# Designing a minibinder against a bacterial GCN5 family acetyltransferase

The target is a bacterial GCN5 family acetyltransferase.

Target sequence: MSNFPIAVDEKMVGEYPAETKSGGGYFYDDVLEYRVWCRPWLGAPDEFDGEIYYYAFSSFEAAKEFSDNTTGSEQPLVLVRQLEWIDEPTPGQFIPMKGERITEWLVEWLQGNKRSEQTISQFIEASVGA

Starting binder sequence: MLERLQEIFFEILYDFLFEGDPEAFEILEEIYDIMMELAKEIEDEVERRRLYGFLADIRFILRRIEIGDDLEEIKEMYRRLYKSYIPQ

Modelled complex:
């Protein structure tokens, strides 16, 4: 069973901005929603005058079922919130960051990359010891 | 070879953003998909996470293009990403 977390706040699903920050950041804190982007020119329903749009879901399974049954849709992506992450301005230079940013990830990234309180410090210590 | 694909991606993205080649976008999506599959084959976790970071960056820029965001902001993003990933 793949471990795809349910959205941390179900009431907010569909309420987050479409635009996000760029970057990977290595680790995530919360899954906010799953997104399925739809393109009318590829056969999806024309909901917004021919523009691309998306539907938001609280679970991967719901998003995947929708995607599999909707022509012109992408495979699901996931909107995550990061409270602590890793910036890498040059290869091998790992800088711990704190704050809040929201990024759109591939769902495959969720596996093994959930942050716990020690994750960032352990990652940094391991990289310095290299 | 991943480095070559990254170079080609930026060359074609330049053609799209600065020279207005409308057919470049579909090619960019194909290159993205190829790199996505290559990322699954990388055994080193740090290297794989770096590639996933690159994939997130370029997917983000491709999405902003599709949404019709401000072209000058997208060009600025291109310049930053180029410097981050392409050796000078």
């Amino acid at each position: 069973m793949s471990n795809f977390p349910i959205a941390v706040d179900e009431k907010m699903v569909g309420e987050y901005p479409a635009e996000t920050k760029s970057g990977g950041g290595y680790f995530y804190d919360d899954v906010l929603e799953y997104r399925v982007w739809c393109r009318p020119w590829l056969g999806a329903p024309d909901e917004f005058d021919g523009e691309i749009y998306y539907y938001a879901f609280s679970s991967f399974e719901a998003a995947k079922e929708f995607s599999d049954n909707t022509t012109g849709s992408e495979q699901p992506l996931v909107l995550v919130r990061q409270l602590e992450w890793i910036d890498e301005p040059t290869p091998g230079q790992f800088i711990p960051m704190k704050g809040e940013r929201i990024t759109e990830w591939l769902v495959e990234w969720l596996q093994g990359n959930k942050r716990s309180e020690q994750t960032i410090s352990q990652f940094i210590e391991a990289s310095v010891g290299a | 070879m991943l480095e070559r694909l990254q170079e080609i991606f930026f060359e074609i993205l330049y053609d799209f953003l600065f020279e207005g080649d409308p057919e470049a976008f579909e090619i960019l999506e194909e290159i993205y998909d190829i790199m996505m599959e290559l990322a699954k084959e990388i055994e080193d976790e740090v290297e794989r996470r770096r590639l996933y970071g690159f994939l997130a960056d370029i997917r983000f820029i491709l999405r902003r293009i599709e949404i019709g965001d401000d072209l000058e902001e997208i060009k600025e993003m291109y310049r930053r990403l180029y410097k981050s990933y392409i050796p000078q």

All structures and binding outcomes described here are computed predictions, not measurements.

## Trial 1: D57→N

Binder D57, on helix 3, hydrogen bonds to the backbone of target G23. Would D57→N bind better or worse than the starting design?

Result: Neither; predicted binding is about the same, so the starting design remains the incumbent, the best so far. N57 keeps the bond and rests against target G23, while binder S84 gains a bond to the backbone of target E88. The charge at 57 seems dispensable at this side-chain length.

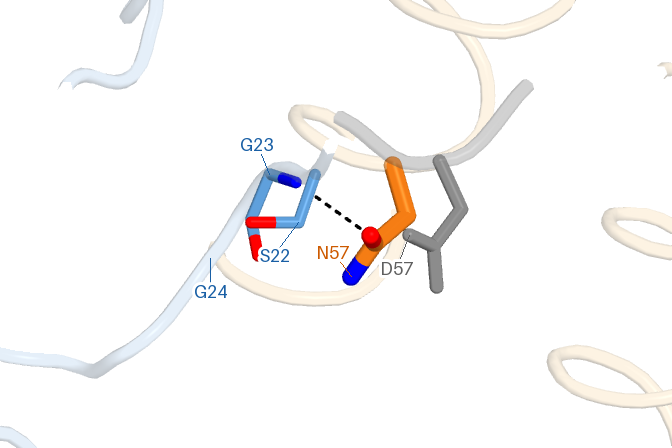
D57→N beside target S22, G23 and G24, with the old side chain gray, the new one orange and target residues blue. Dashes in these pictures mark polar contacts in a single prediction; the description keeps to bonds found in a majority of the models.

## Trial 2: E29→K + F60→E

Binder E29, on helix 2, forms a salt bridge with target R39, and F60, on helix 3, lies against target T20, K21 and S22. Could E29→K + F60→E boost binding?

Result: No, the pair is predicted to reduce it and is dropped. The binder cannot be placed reliably on the target. Lysine may repel target R39, and glutamate may forfeit the ring's packing, but the effects cannot be separated.

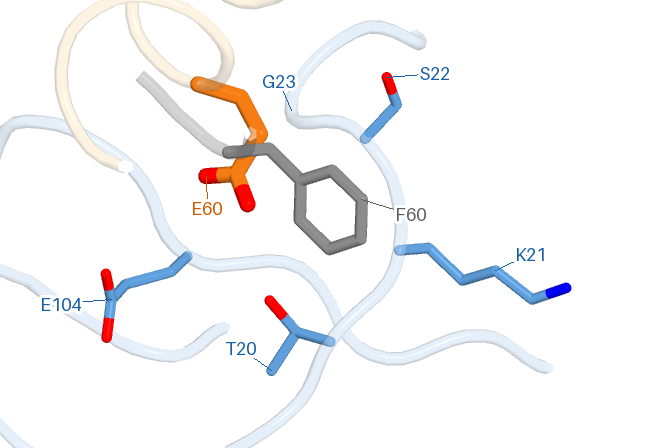
F60→E with target T20, K21, S22 and E104.

## Trial 3: V46→Y

Binder V46, on helix 3, touches target F94. Is V46→Y a good idea or a bad one for binding?

Result: Neither, really. Modelled binding holds steady and the incumbent stays. The tyrosine finds no lasting partner, so its extra bulk apparently goes unused.

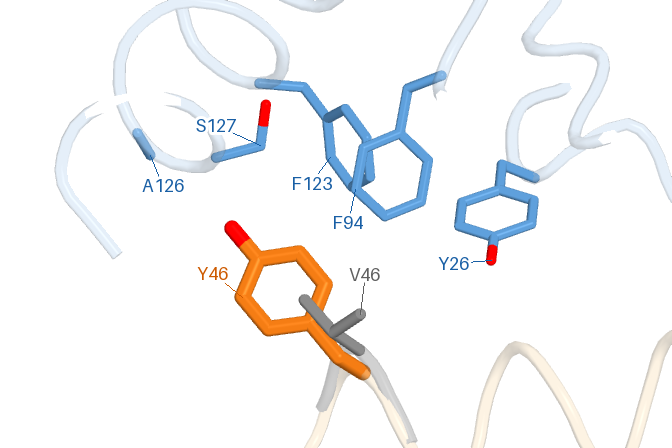
V46→Y near target F94, F123 and S127.

## Trial 4: D57→E

Binder D57 bonds to a target loop through the backbone of G23. How does D57→E compare with the incumbent in affinity?

Result: It is predicted to outperform the incumbent and takes its place. E57 bonds to the backbones of both target G23 and G24 and sits against G23. The extra methylene probably brings the carboxylate within reach of more backbone NH groups, which glycines leave accessible. Elsewhere, binder Y52 meets target E108 and L55 meets target L106, although R50 stops packing against target E88 and R59 nears the like charge of target R39.

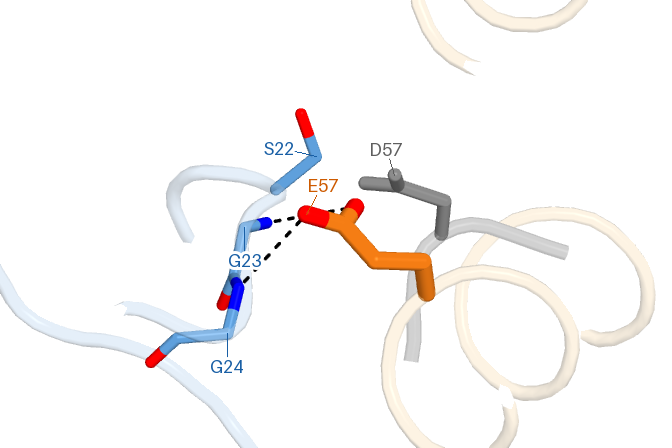
D57→E beside target S22, G23 and G24.

## Trial 5: Y52→F + P87→A

Binder Y52, on helix 3, lies against target E108 and W109, while P87, in the tail, grazes target P91. Does Y52→F + P87→A outperform the incumbent at binding?

Result: No, it is predicted to underperform. F52 keeps target W109 but loses E108, A87 has no stable contact, and binder E57 loses its bond to target G24. This trial alone cannot say which change is responsible.

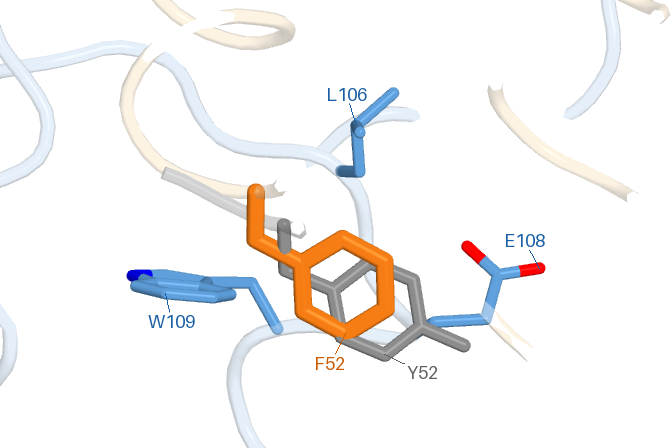
Y52→F with target L106, E108 and W109.

## Trial 6: Y52→F

This change only removes the hydroxyl from binder Y52, the neighbor of target E108 and W109. Would Y52→F alone bind better or worse than the incumbent?

Result: Worse, by prediction, so tyrosine stays. Contact with target E108 again disappears, as does the bond from binder E57 to target G24. The hydroxyl may suit the polar edge of this patch and help seat the helix. Its loss could account for the previous result without P87→A.

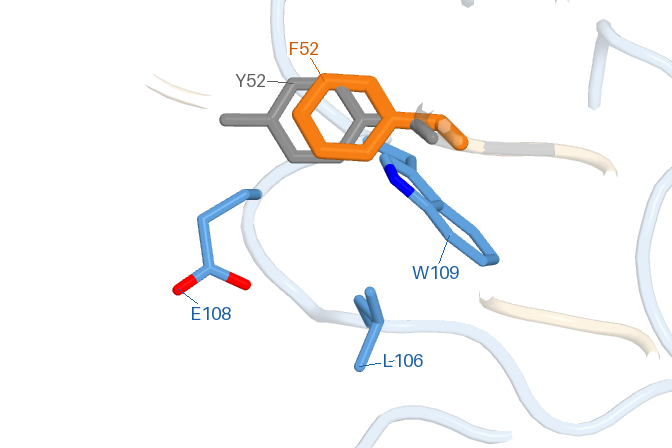
Y52→F alone, beside target L106, E108 and W109.

## Trial 7: K83→V

Binder K83, on helix 4, only brushes target P89, T90 and P91. Could K83→V strengthen binding?

Result: No, it is expected to weaken binding and is not kept. Valine skims the same residues, so local contacts do not explain the drop. Binder S84 and E57 lose backbone bonds to target E88 and G24, respectively, perhaps because a β-branched residue unsettles the helix.

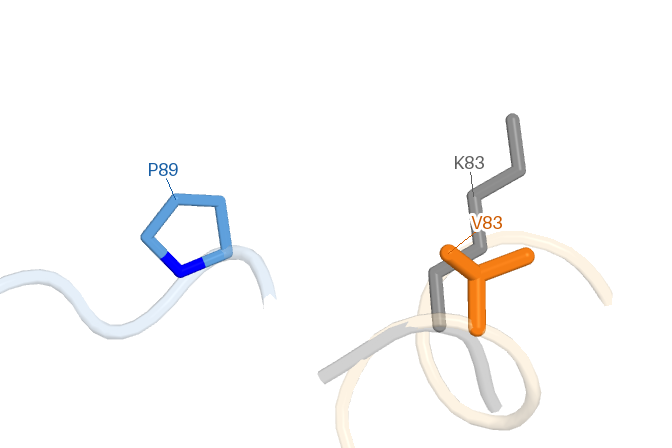
K83→V near target P89.

## Trial 8: M36→A + V46→F

Binder M36, on helix 2, rests on target L106, and V46 has no steady partner in the incumbent. Is M36→A + V46→F a good idea or a bad one?

Result: A good idea; predicted affinity rises and both changes carry forward. A36 makes only slight contact with target L106, while F46 settles against target F94, F123 and S127. Covering this largely aromatic patch is a plausible source of the gain, but neither change is tested alone.

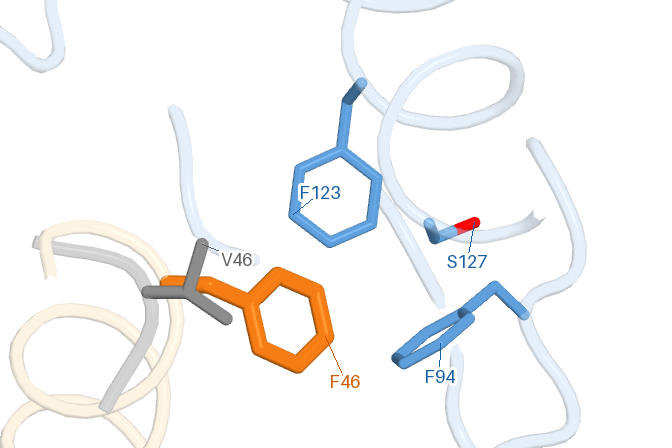
V46→F with target F94, F123 and S127.

## Trial 9: Y32→V + R49→M

Binder Y32, on helix 2, grazes target L106. R49, on helix 3, lies across target Y26 and F27 and hydrogen bonds to target N113. How does Y32→V + R49→M compare with the incumbent?

Result: Its computed affinity falls short. V32 has no lasting contact. M49 keeps both rings and adds target F123, but gives up the bond to N113. That polar link may matter more than added packing, though losing binder Y32 could also be costly.

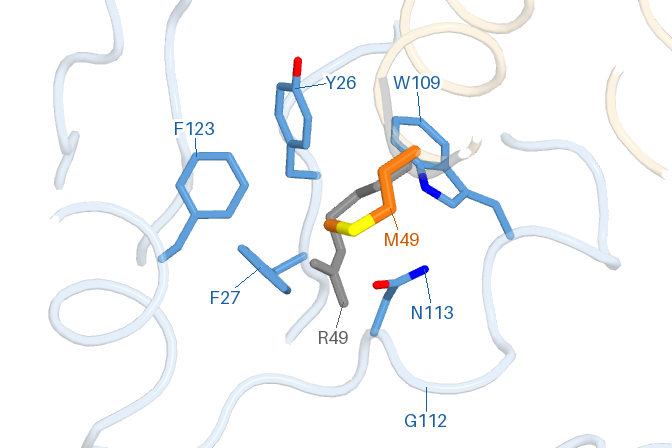
R49→M among target Y26, F27, N113 and F123.

## Trial 10: F46→Q

Binder F46 contacts target F94, F123 and S127. Does F46→Q outperform the incumbent?

Result: No, the two are predicted to perform alike, and F46 stays. Glutamine retains only target F123. A ring at 46 thus seems unnecessary: reaching F123 may be enough, or M36→A may have supplied part of the earlier gain.

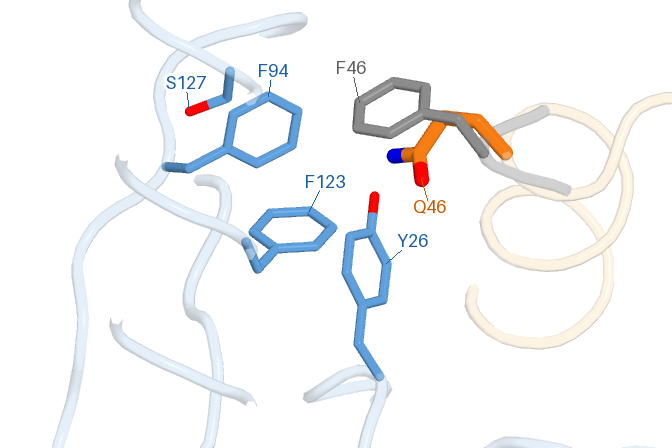
F46→Q near target Y26, F94, F123 and S127.

## Trial 11: F60→W + K83→L

Binder F60 now rests on target K21 and S22, and K83 skims target P89 through P91. Would F60→W + K83→L bind better or worse?

Result: Worse than the incumbent, in the prediction. W60 contacts target E19, T20 and S22 and bonds to the T20 backbone, but leaves K21. L83 has no steady partner, and binder E57 loses its bond to target G24. The larger ring may disturb the fit along this loop, although the change at 83 could also be responsible.

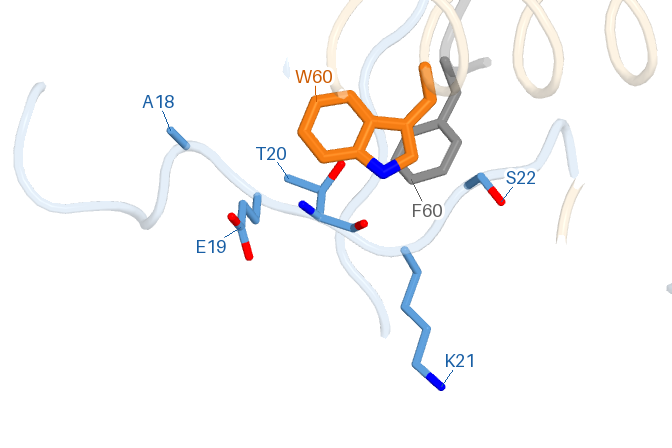
F60→W beside target E19, T20, K21 and S22.

## Trial 12: R49→Q

Binder R49 touches target Y26 and F27 and bonds to target N113. Could R49→Q boost binding?

Result: Yes, a boost is predicted, and this variant becomes the incumbent. Q49 lets go of target F27 but keeps Y26 and hydrogen bonds to both W109 and N113. An amide can accept as well as donate hydrogen bonds, which probably suits this site better than donor-only arginine or nonpolar methionine.

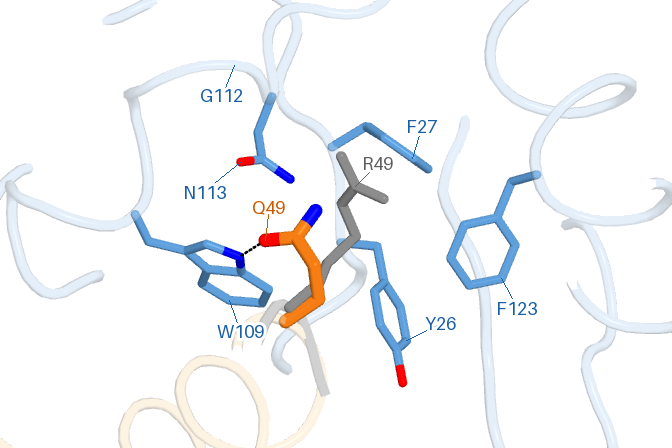
R49→Q among target Y26, F27, W109 and N113.

## Trial 13: A56→S

Binder A56, on helix 3, lightly touches target G23, G24, E104, W105 and W109. Is A56→S a good idea or a bad one for binding?

Result: A bad idea; predicted binding drops sharply, and alanine stays. S56 presses against target W109, and binder Y52 loses target L106. These modest shifts hardly explain so large a fall. Possibly the hydroxyl is buried in a tight space, shedding water without finding a hydrogen-bond partner.

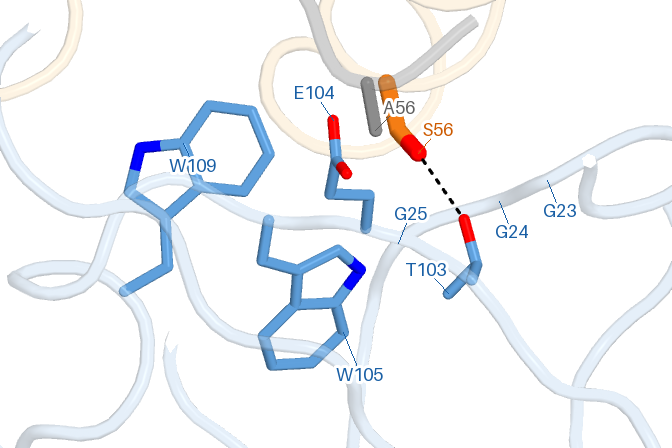
A56→S with target G23, G24, E104, W105 and W109.

## Trial 14: Y52→F + S84→R

Binder Y52 now contacts target L106, E108 and W109. S84, on helix 4, bonds to the backbones of target E88 and P89. How does Y52→F + S84→R compare with the incumbent?

Result: It falls short in modelled affinity. F52 keeps the same neighbors, while R84 trades the backbone bonds for a salt bridge with target D87 and packing against target E88. Since Y52→F is unfavorable alone in an earlier design, the arginine's own effect is uncertain.

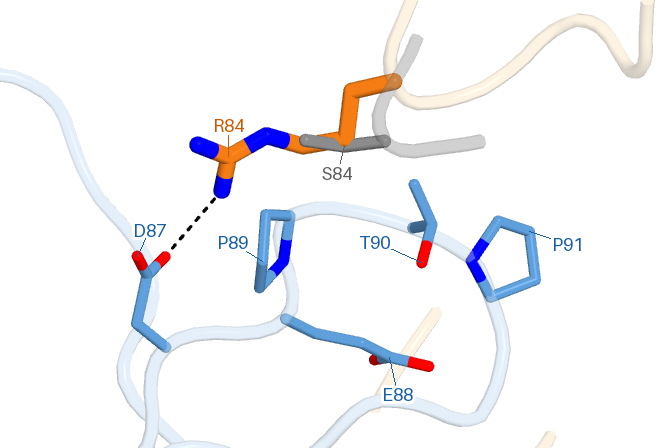
S84→R beside target D87, E88 and P89.

## Trial 15: E45→F

Binder E45, on helix 3, makes no consistent contact with the target. Does E45→F outperform the incumbent?

Result: No, their predicted binding is alike, and E45 is retained. F45 reaches target F27 and F123, while binder R50 loses target Y26. Extra hydrophobic contact at this edge seems to bring no net benefit.

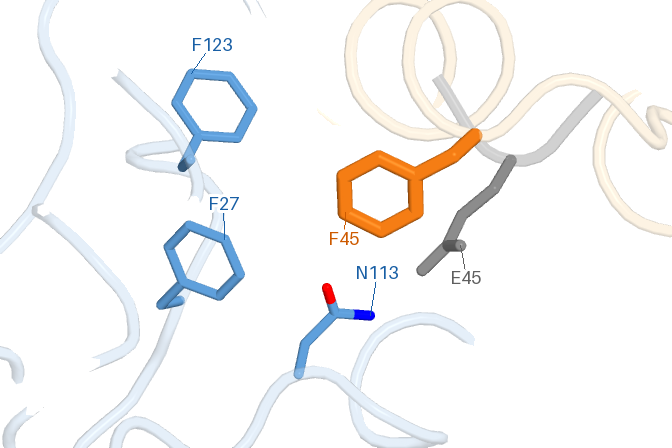
E45→F near target F27, N113 and F123.

## Trial 16: E57→D

Binder E57 now bonds to target S22 and to the backbones of G23 and G24, and lies against G23. Would E57→D, restoring the starting residue, bind better or worse?

Result: Far worse, by prediction, so glutamate stays. D57 holds only the bond to target G24, and binder Q49 loses its bond to target W109. With charge unchanged, the likely cause is shorter reach, which also fits asparagine's failure to improve on aspartate.

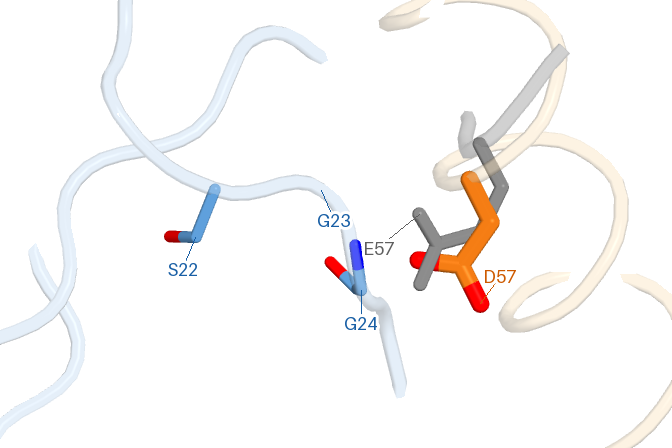
E57→D beside target S22, G23 and G24.

## Trial 17: F60→L

Binder F60 lies against target K21 and S22. Could F60→L improve binding?

Result: No, it is expected to reduce binding and is set aside. Leucine touches target T20 and S22 but not K21, and binder E57 loses its bonds to target S22 and G24. Phenylalanine's size and flat face may keep this loop positioned for E57.

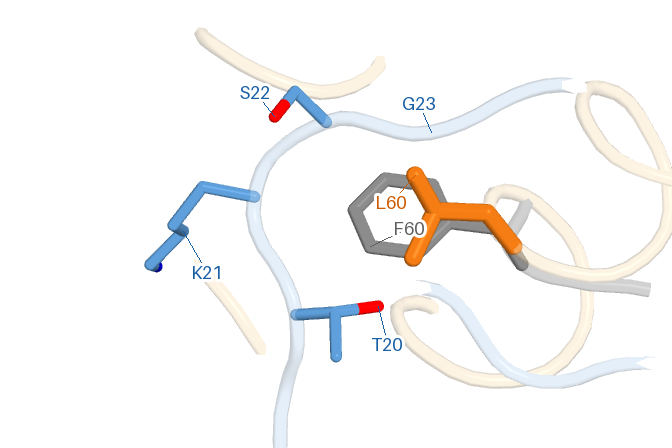
F60→L with target T20, K21, S22 and G23.

## Trial 18: S84→E

Binder S84 hydrogen bonds to the backbones of target E88 and P89. Is S84→E a good idea or a bad one?

Result: A bad idea; computed binding drops and the incumbent stands. E84 rests on target P89 without either bond. Glutamate cannot donate to backbone carbonyls as serine can, and nearby target D87 and E88 may repel it.

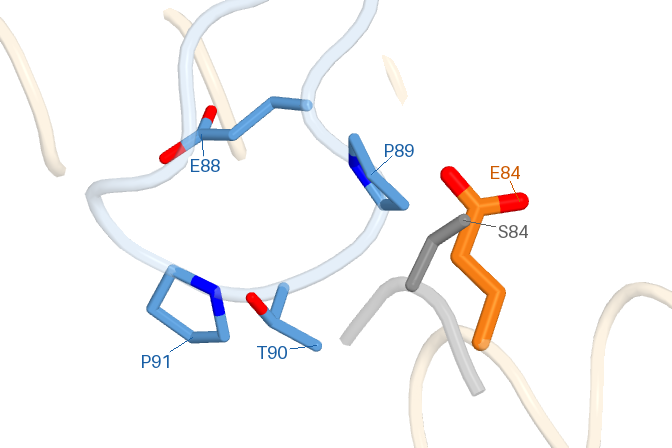
S84→E beside target E88, P89, T90 and P91.

## The final design

The best design comes from trial 12 and carries M36→A + V46→F + R49→Q + D57→E. It is predicted to bind far better than the start, with a confidently modelled interface.

Final sequence: MLERLQEIFFEILYDFLFEGDPEAFEILEEIYDIMAELAKEIEDEFERQRLYGFLAEIRFILRRIEIGDDLEEIKEMYRRLYKSYIPQ

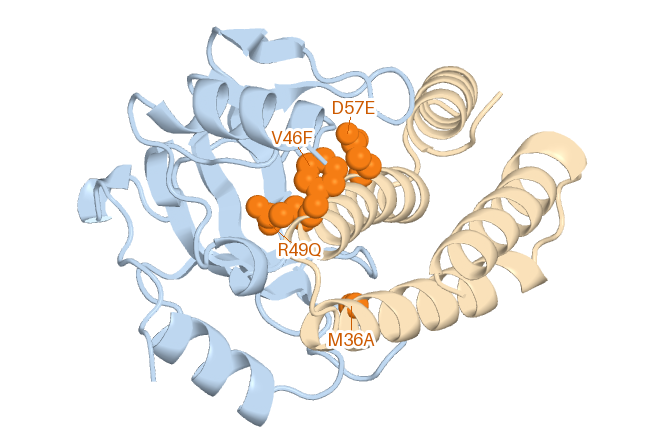
The whole final complex, with the target pale blue, the binder pale orange and side chains that differ from the start as orange spheres.

## What does this target want from a binder?

The predictions favor an interface carried by binder helix 3. They prefer glutamate at 57, long enough to bond with target S22 through G24, and glutamine at 49, pairing with target W109 and N113. Nearby they favor small, nonpolar alanine at 56, tyrosine at 52 against target L106, E108 and W109, and phenylalanine at 60 against target K21 and S22.

Around this core, serine at binder 84 suits the backbone of target E88 and P89. Binder 46 accepts phenylalanine or glutamine against target F123, alongside alanine at 36. Modelled salt bridges join binder E29 and E66 to target R39, and binder R63 to target E74, though none is tested alone.

The predictions argue most strongly against shortening binder 57 or putting serine at 56. They also disfavor removing the hydroxyl at 52, and placing leucine at 60, valine at 83 or glutamate at 84. Added contact alone is no guarantee of better predicted binding, and many of the losing variants also shed a hydrogen bond between binder 57 and the target's glycine loop.